# Side-chain swaps in a minibinder against YdaF

A glycine, the one residue with no side chain, sits among the strands at this site on the ribosomal N-acetyltransferase YdaF, with aromatic and charged residues around it.

Target sequence: MSPNNTLQIRPIEARDLDRIWELIYKDETPEWKRWDAPYFEHRAIPYETYRQDAEGHIGREDMWVIEVGGTVYGTVSSYYEDAGKEWLEVGIILHQSDRWNRGLGTRALTLWVSHLFTTRATVRVGLTTWSGNERMMRVAEKVGMQLEGRIRNVRVVDGVRYDSIRMGMLREEWEQRQKRNVSI

Starting binder, 67 residues with three helices: GKQITHQEVNELFAEYYAMADDLSDAEVERFSAYVKSLRRRNIDPFVQIHLEDKLSDFQHYVEQRRQ

A model of the two together, with the target as the first chain:
């Protein structure tokens, strides 16, 4: 029995900055990039360059860390799609999640979506993924999102064409889900 | 250096969507090159993905309207 399997999300603190660099910015081809928009370029950032602006991450309202048993394994993030601040889009990066992190993406995104709906006036939360990332599509469904768009053949990965996938959840749908889950 | 923000991405594309019917294929290509040139050291990967998703959506939008 593991003594500390607790997953939480929390704001970025100064102690996280080196770990965030390791997870996101250190490698040209980090493991998570294979699944997170691999059709777009990713670039490593040298540590010294990263640290020039890294303290700007501390306390961000739009990017938090995913912590499991005291160790940071990834981030959750958001941005507004619209000037009226009624439409949030979310993202997740989760490192080393294969065997030991089963279900962790769903749990982290569930917490993040709940945080956003409870602290913001957003009418919806959505995410963009691609048809080659079936895991993320299933995670979005488990969080309570539904397919809202499929733009065929617009993504190329290793010479193969895939679809852009748009998932989303309305505030009313989230509220109904909370009522059904109140027993836990 | 200053990095482009999510809000600035939204503002850039709102401007180009307003002009979309008036842009030639060459102008769309130059805009695509400009967007790709906005990659800078220290750009937040989430902002980079947002920028490139918006470009992809814009290109699709323009293609659909010309058919």
């Amino acid at each position: 029995m593991s003594p500390n399997n607790t997953l939480q999300i929390r704001p970025i603190e100064a102690r996280d900055l080196d770990r965030i660099w390791e997870l996101i910015y250190k490698d040209e081809t980090p493991e998570w990039k294979r699944w997170d928009a691999p059709y777009f370029e990713h670039r490593a950032i040298p540590y010294e360059t990263y640290r020039q602006d890294a303290e700007g991450h501390i306390g961000r309202e739009d990017m938090w860390v995913i912590e499991v048993g005291g160790t940071v394994y990834g981030t959750v993030s958001s941005y507004y799609e619209d000037a009226g601040k009624e439409w949030l889009e979310v993202g997740i990066i989760l490192h080393q999640s294969d065997r030991w992190n089963r279900g962790l993406g769903t749990r982290a995104l569930t917490l993040w979506v709940s945080h956003l709906f409870t602290t913001r006036a957003t009418v919806r939360v959505g995410l963009t993924t691609w048809s080659g990332n079936e895991r993320m599509m299933r995670v979005a469904e488990k969080v309570g999102m539904q397919l809202e768009g499929r733009i065929r053949n617009v993504r190329v990965v290793d010479g193969v064409r895939y679809d852009s996938i748009r998932m989303g959840m309305l505030r009313e749908e989230w509220e109904q889900r909370q009522k059904r889950n109140v027993s836990i | 250096g200053k990095q482009i923000t999510h809000q600035e991405v939204n503002e850039l594309f709102a401007e180009y969507y307003a002009m979309a019917d008036d842009l030639s294929d060459a102008e769309v290509e130059r805009f695509s090159a400009y967007v790709k040139s906005l990659r800078r050291r220290n750009i937040d990967p989430f902002v980079q993905i947002h920028l490139e998703d918006k470009l992809s959506d814009f290109q699709h939008y323009v293609e659909q309207r010309r058919q």

All structures and binding effects here are computed, and none has been tested by experiment. Each trial modifies the baseline, the best design so far, and its swaps are kept only where stated.

## 1. S56D

S56D, in binder helix 3, is predicted to make binding weaker. The serine hydrogen-bonds to target R155. Aspartate could in principle pair with that arginine, but the variant has no reliable modeled placement, leaving the loss unexplained.

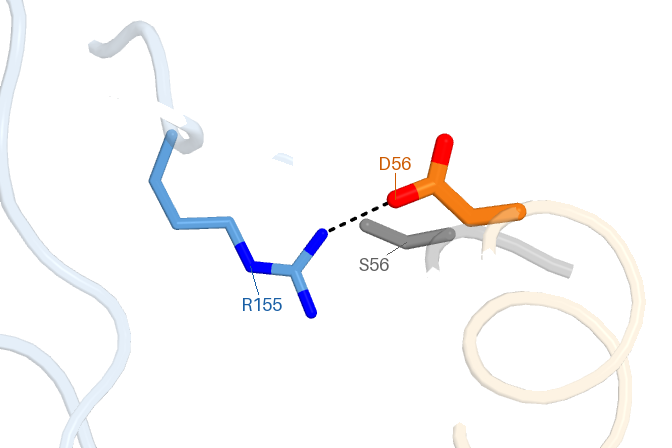
S56D beside target R155, with the old side chain gray, the new one orange and the target blue. The close-ups each come from a single predicted structure, whose polar contacts are dashed; the text counts only contacts that most of the models share.

## 2. E52Q

With E52Q in helix 3, the binder is predicted to bind more tightly and becomes the baseline. Glutamine still rests against target F40 and adds a hydrogen bond to the backbone of target E41. A neutral amide, able to donate hydrogen bonds, may suit this acidic neighbor better. Binder Q3 and I43 also gain contacts with target D53 and Y50, respectively.

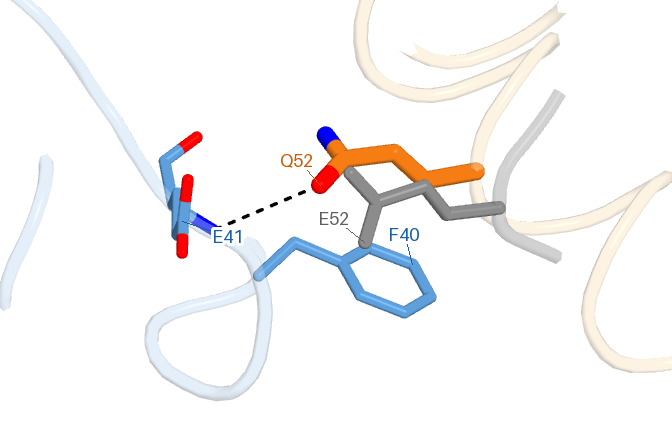
E52Q with target F40 and E41.

## 3. Q3Y, N42P, F46R

Much weaker binding is predicted when the loop swaps Q3Y and N42P accompany F46R in helix 3. Binder F46 occupies a pocket formed by target strand residues M63, T75, V76, S77, G91, I92 and I93. Arginine touches only I93, suggesting that a long, charged chain fits poorly. Binder Y3 also loses the hydrogen bond to target D53, and proline constrains its loop, so the blame may be shared.

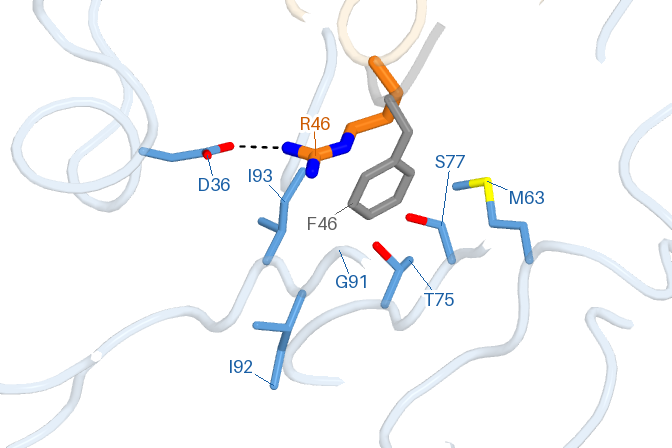
F46R among target M63, T75, S77, G91 and I93.

## 4. I43F

The loop variant I43F is predicted to bind far more weakly. Isoleucine nestles against target helix residues Y50, D53, A54 and H57. Phenylalanine instead lies against target Y25, I45 and Y50, and the backbone hydrogen bond to target H57 disappears. The ring is probably too bulky for the original niche.

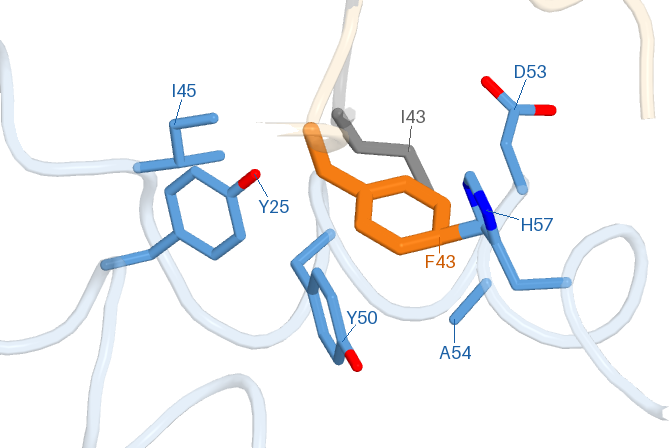
I43F with target Y25, I45, Y50, D53, A54 and H57.

## 5. P45F, F46Q

Together, P45F and F46Q at the start of helix 3 give much weaker predicted binding. Binder F45 reaches target W32 but leaves M63, while binder Q46 hydrogen-bonds to target S77 and abandons the rest of the pocket. Poor pocket filling is a plausible cause, though it cannot be separated from the loss of proline.

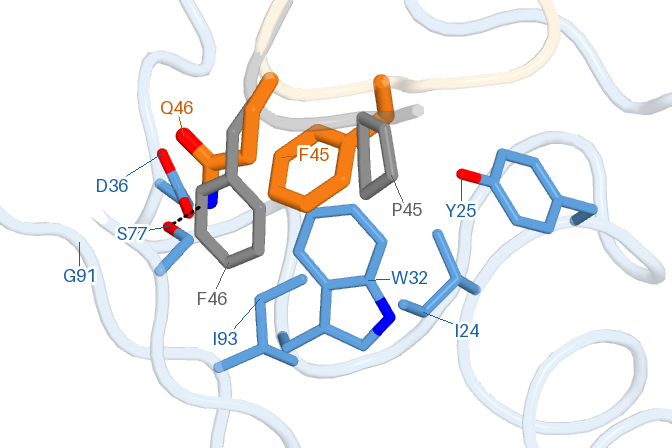
P45F and F46Q near target I24, Y25, W32, S77 and I93.

## 6. H50F

Swapping in H50F on helix 3 yields a binder expected to bind far more weakly. Histidine lies against target Y79. Although phenylalanine is also aromatic, no dependable bound arrangement emerges, so contacts cannot supply a reason.

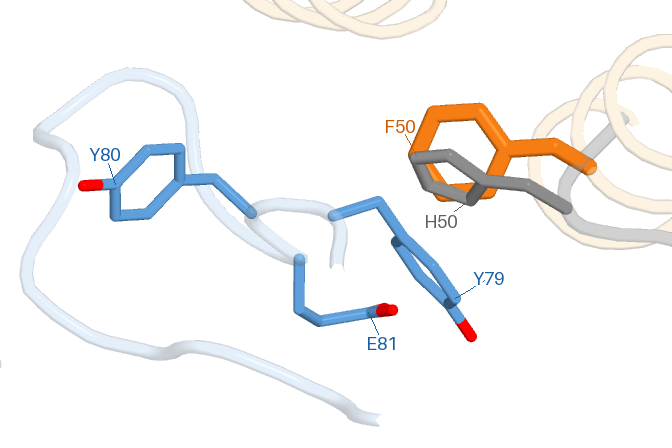
H50F beside target Y79, Y80 and E81.

## 7. H50M

H50M, at the same position, is predicted to weaken binding. Methionine preserves the contact with target Y79, so touching that ring appears insufficient. Both replacements hint that histidine's polarity or compact shape matters.

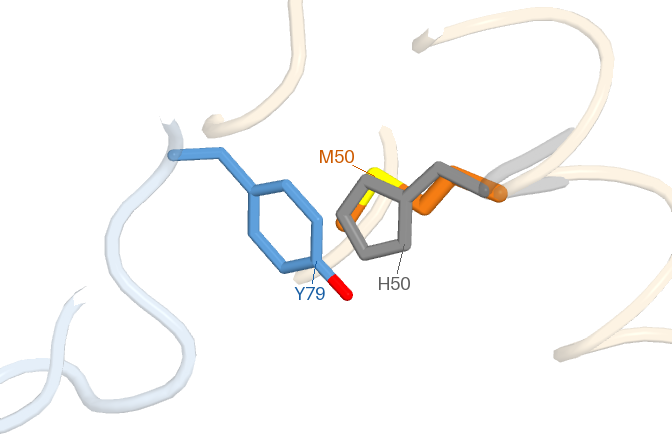
H50M beside target Y79.

## 8. D44E, D57G

Combining D44E in the loop with D57G in helix 3 makes predicted binding much weaker. Binder D44 forms a salt bridge with target R60, whereas binder D57 only grazes target R166. The variant's placement is uncertain. Glutamate's extra length might disturb the bridge, or glycine might loosen the helix.

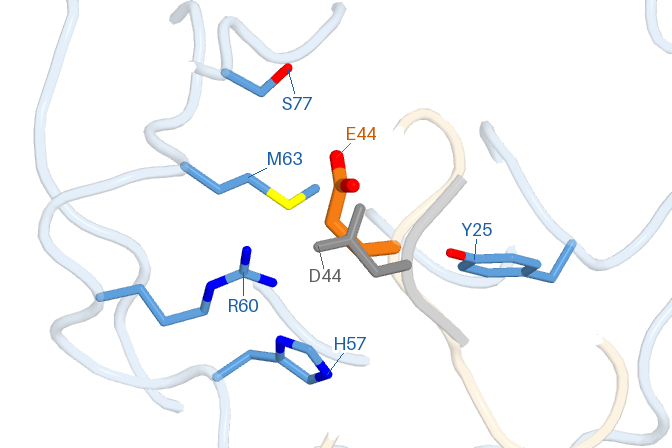
D44E near target H57, R60 and M63.

## 9. R40E, F46H

The binder carrying R40E in helix 2 and F46H in helix 3 is predicted to bind more tightly, and both swaps are kept. Histidine retains phenylalanine's pocket contacts and adds hydrogen bonds to target T75 and S77, so a polar ring seems well matched here. Binder E40 removes a repulsion with target R43 but sits near the like-charged target E41. Neither swap can take sole credit.

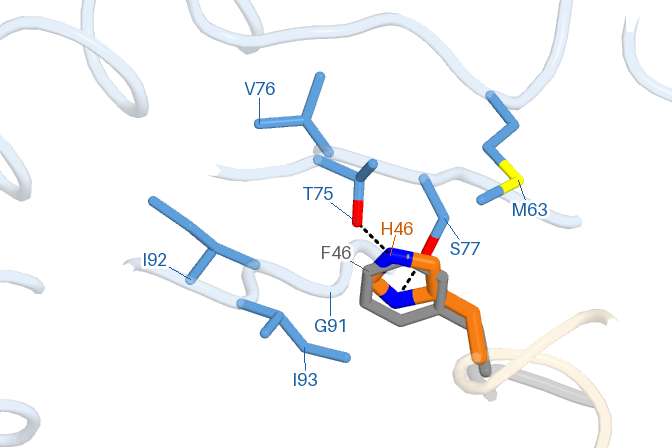
F46H among target M63, T75, V76, S77, G91, I92 and I93.

## 10. I43V

I43V leaves predicted binding about the same, and the baseline stands. Valine keeps the packing with target Y50 and D53 and the backbone hydrogen bond to H57, while giving up packing with target A54 and H57. This loop position apparently accepts either branched side chain.

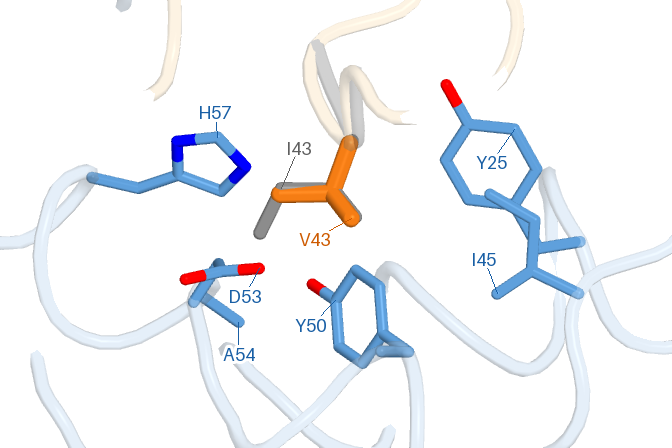
I43V with target Y50, D53, A54 and H57.

## 11. R39P

Weaker binding is predicted for R39P in helix 2. Arginine lies against target E41 and forms a salt bridge with it, while proline makes no lasting target contact. Lacking a backbone amide hydrogen, proline may also distort the helix.

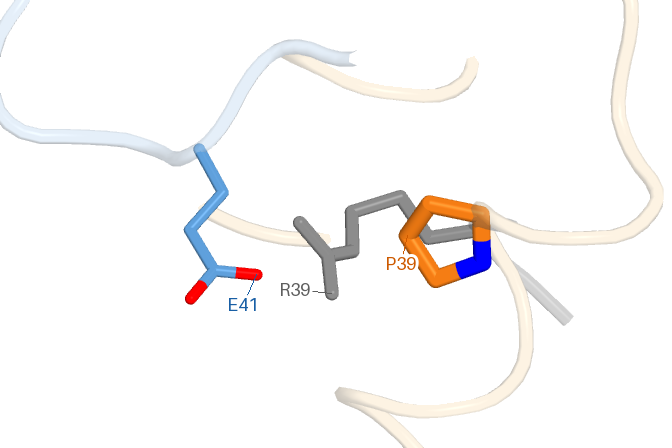
R39P beside target E41.

## 12. P45L

With P45L, the binder is expected to bind more weakly. Proline touches target I24, Y25 and I93. Leucine trades the Y25 packing for target W32 and adds a backbone hydrogen bond to Y25. These contacts do not clearly explain the loss, but proline's rigidity may help set the start of helix 3.

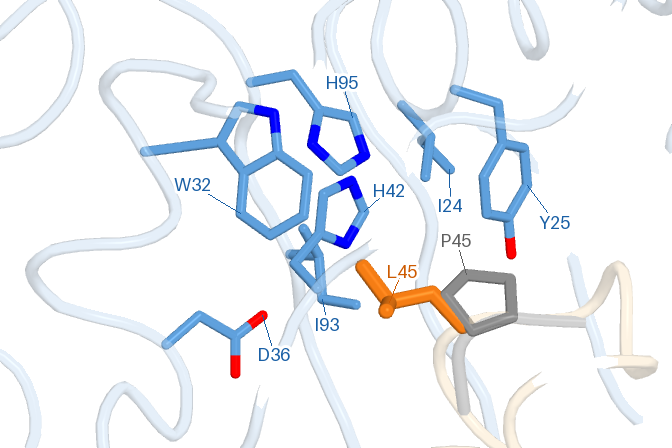
P45L near target I24, Y25, W32 and I93.

## 13. S32A, I43V, D53N

S32A in helix 2, I43V in the loop and D53N in helix 3 together give tighter predicted binding, and all enter the baseline. Binder N53 replaces a salt bridge to target R155 with hydrogen bonds to both R155 and target Y39. Binder position 32 has no persistent target contact before or after, and V43 now directs its backbone hydrogen bond to target Y25.

Elsewhere, binder E40 gains a salt bridge with target R43, and binder H60 meets target V154. Because I43V alone changed little, the amide is a plausible contributor, though it is not tested separately.

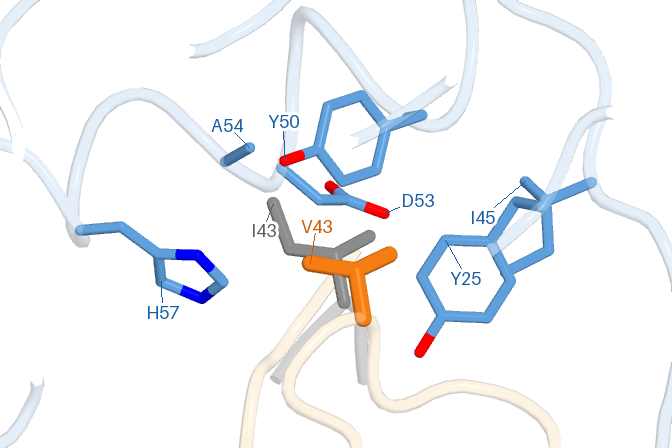
I43V with target Y25, Y50, D53 and A54.

## 14. E15A, E40R

Pairing E15A in helix 1 with E40R in helix 2 is predicted to weaken binding greatly. Binder position 15 makes no stable target contact in either form. Restoring binder R40 turns the salt bridge with target R43 into a meeting of positive charges. That is the likelier cause, although an effect of E15A remains possible.

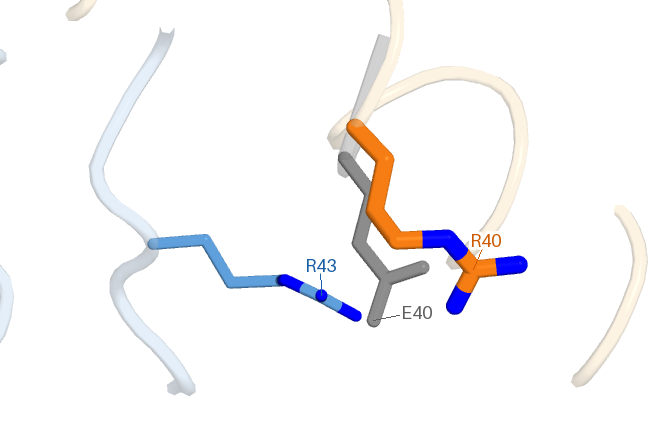
E40R beside target R43.

## 15. Q3H, D44K, Q52W

The variant with Q3H and D44K in loops and Q52W in helix 3 is predicted to bind much more weakly. In the baseline, binder Q3 touches target D53, binder D44 pairs with target R60, and binder Q52 rests on target Y39 and F40. The new complex cannot be modeled with confidence, so repulsion of lysine by R60 and crowding by tryptophan remain conjectures.

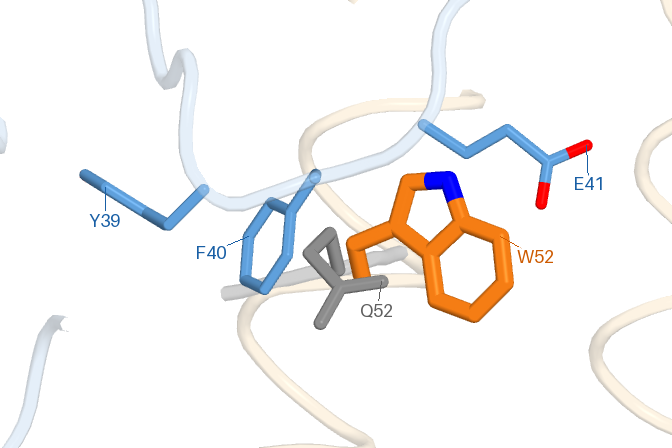
Q52W near target Y39, F40 and E41.

## 16. E40M, Q48I, S56L

Far weaker binding is computed for E40M in helix 2 combined with Q48I and S56L in helix 3. The original side chains form a salt bridge with target R43 and hydrogen bonds with target Y25 and R155, respectively. Their hydrophobic replacements touch the same partners, but only M40 makes a hydrogen bond, through its backbone. Collectively, packing seems a poor substitute for these polar pairings.

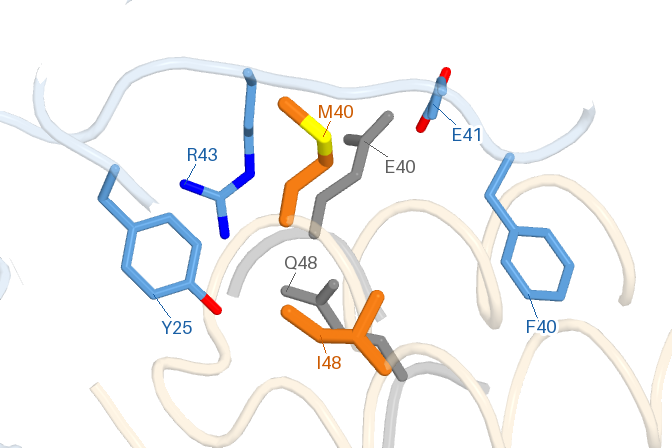
E40M and Q48I with target Y25, F40, E41 and R43.

## The final design and what the target favors

The best design comes from trial 13 and carries S32A, R40E, I43V, F46H, E52Q and D53N. It has a confidently modeled interface and is predicted to bind far more tightly than the starting binder.

Final sequence: GKQITHQEVNELFAEYYAMADDLSDAEVERFAAYVKSLRERNVDPHVQIHLQNKLSDFQHYVEQRRQ

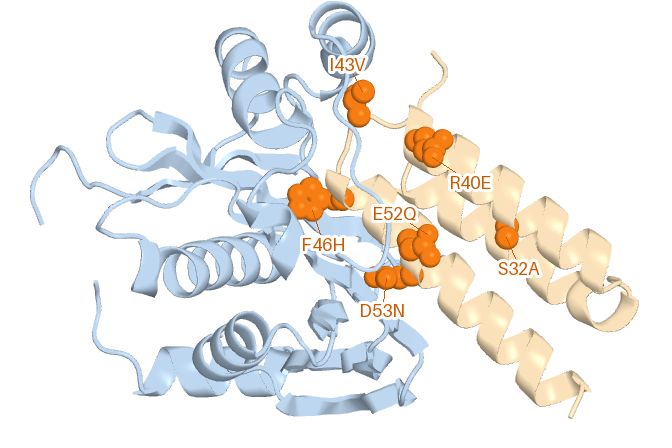
The final complex, with the target pale blue, the binder pale orange and side chains that differ from the start as orange spheres.

Binder helix 3 and the preceding loop carry most of the interface. The predictions favor isoleucine or valine at binder position 43, proline at 45, and a pocket-filling ring at 46, where histidine also hydrogen-bonds to target T75 and S77. Histidine is preferred at binder position 50, against target Y79.

Around this core, the favored designs pair binder E40 with target R43 and binder D44 with target R60, and keep binder R39 by the target's F40–E41 loop. They place amides at binder positions 48, 52 and 53 and serine at 56, although several of these preferences rest on combined swaps. The predictions argue against extra bulk at binder positions 43 and 45, proline at 39, positive charges facing the target's arginines, and hydrophobic replacements for polar contacts.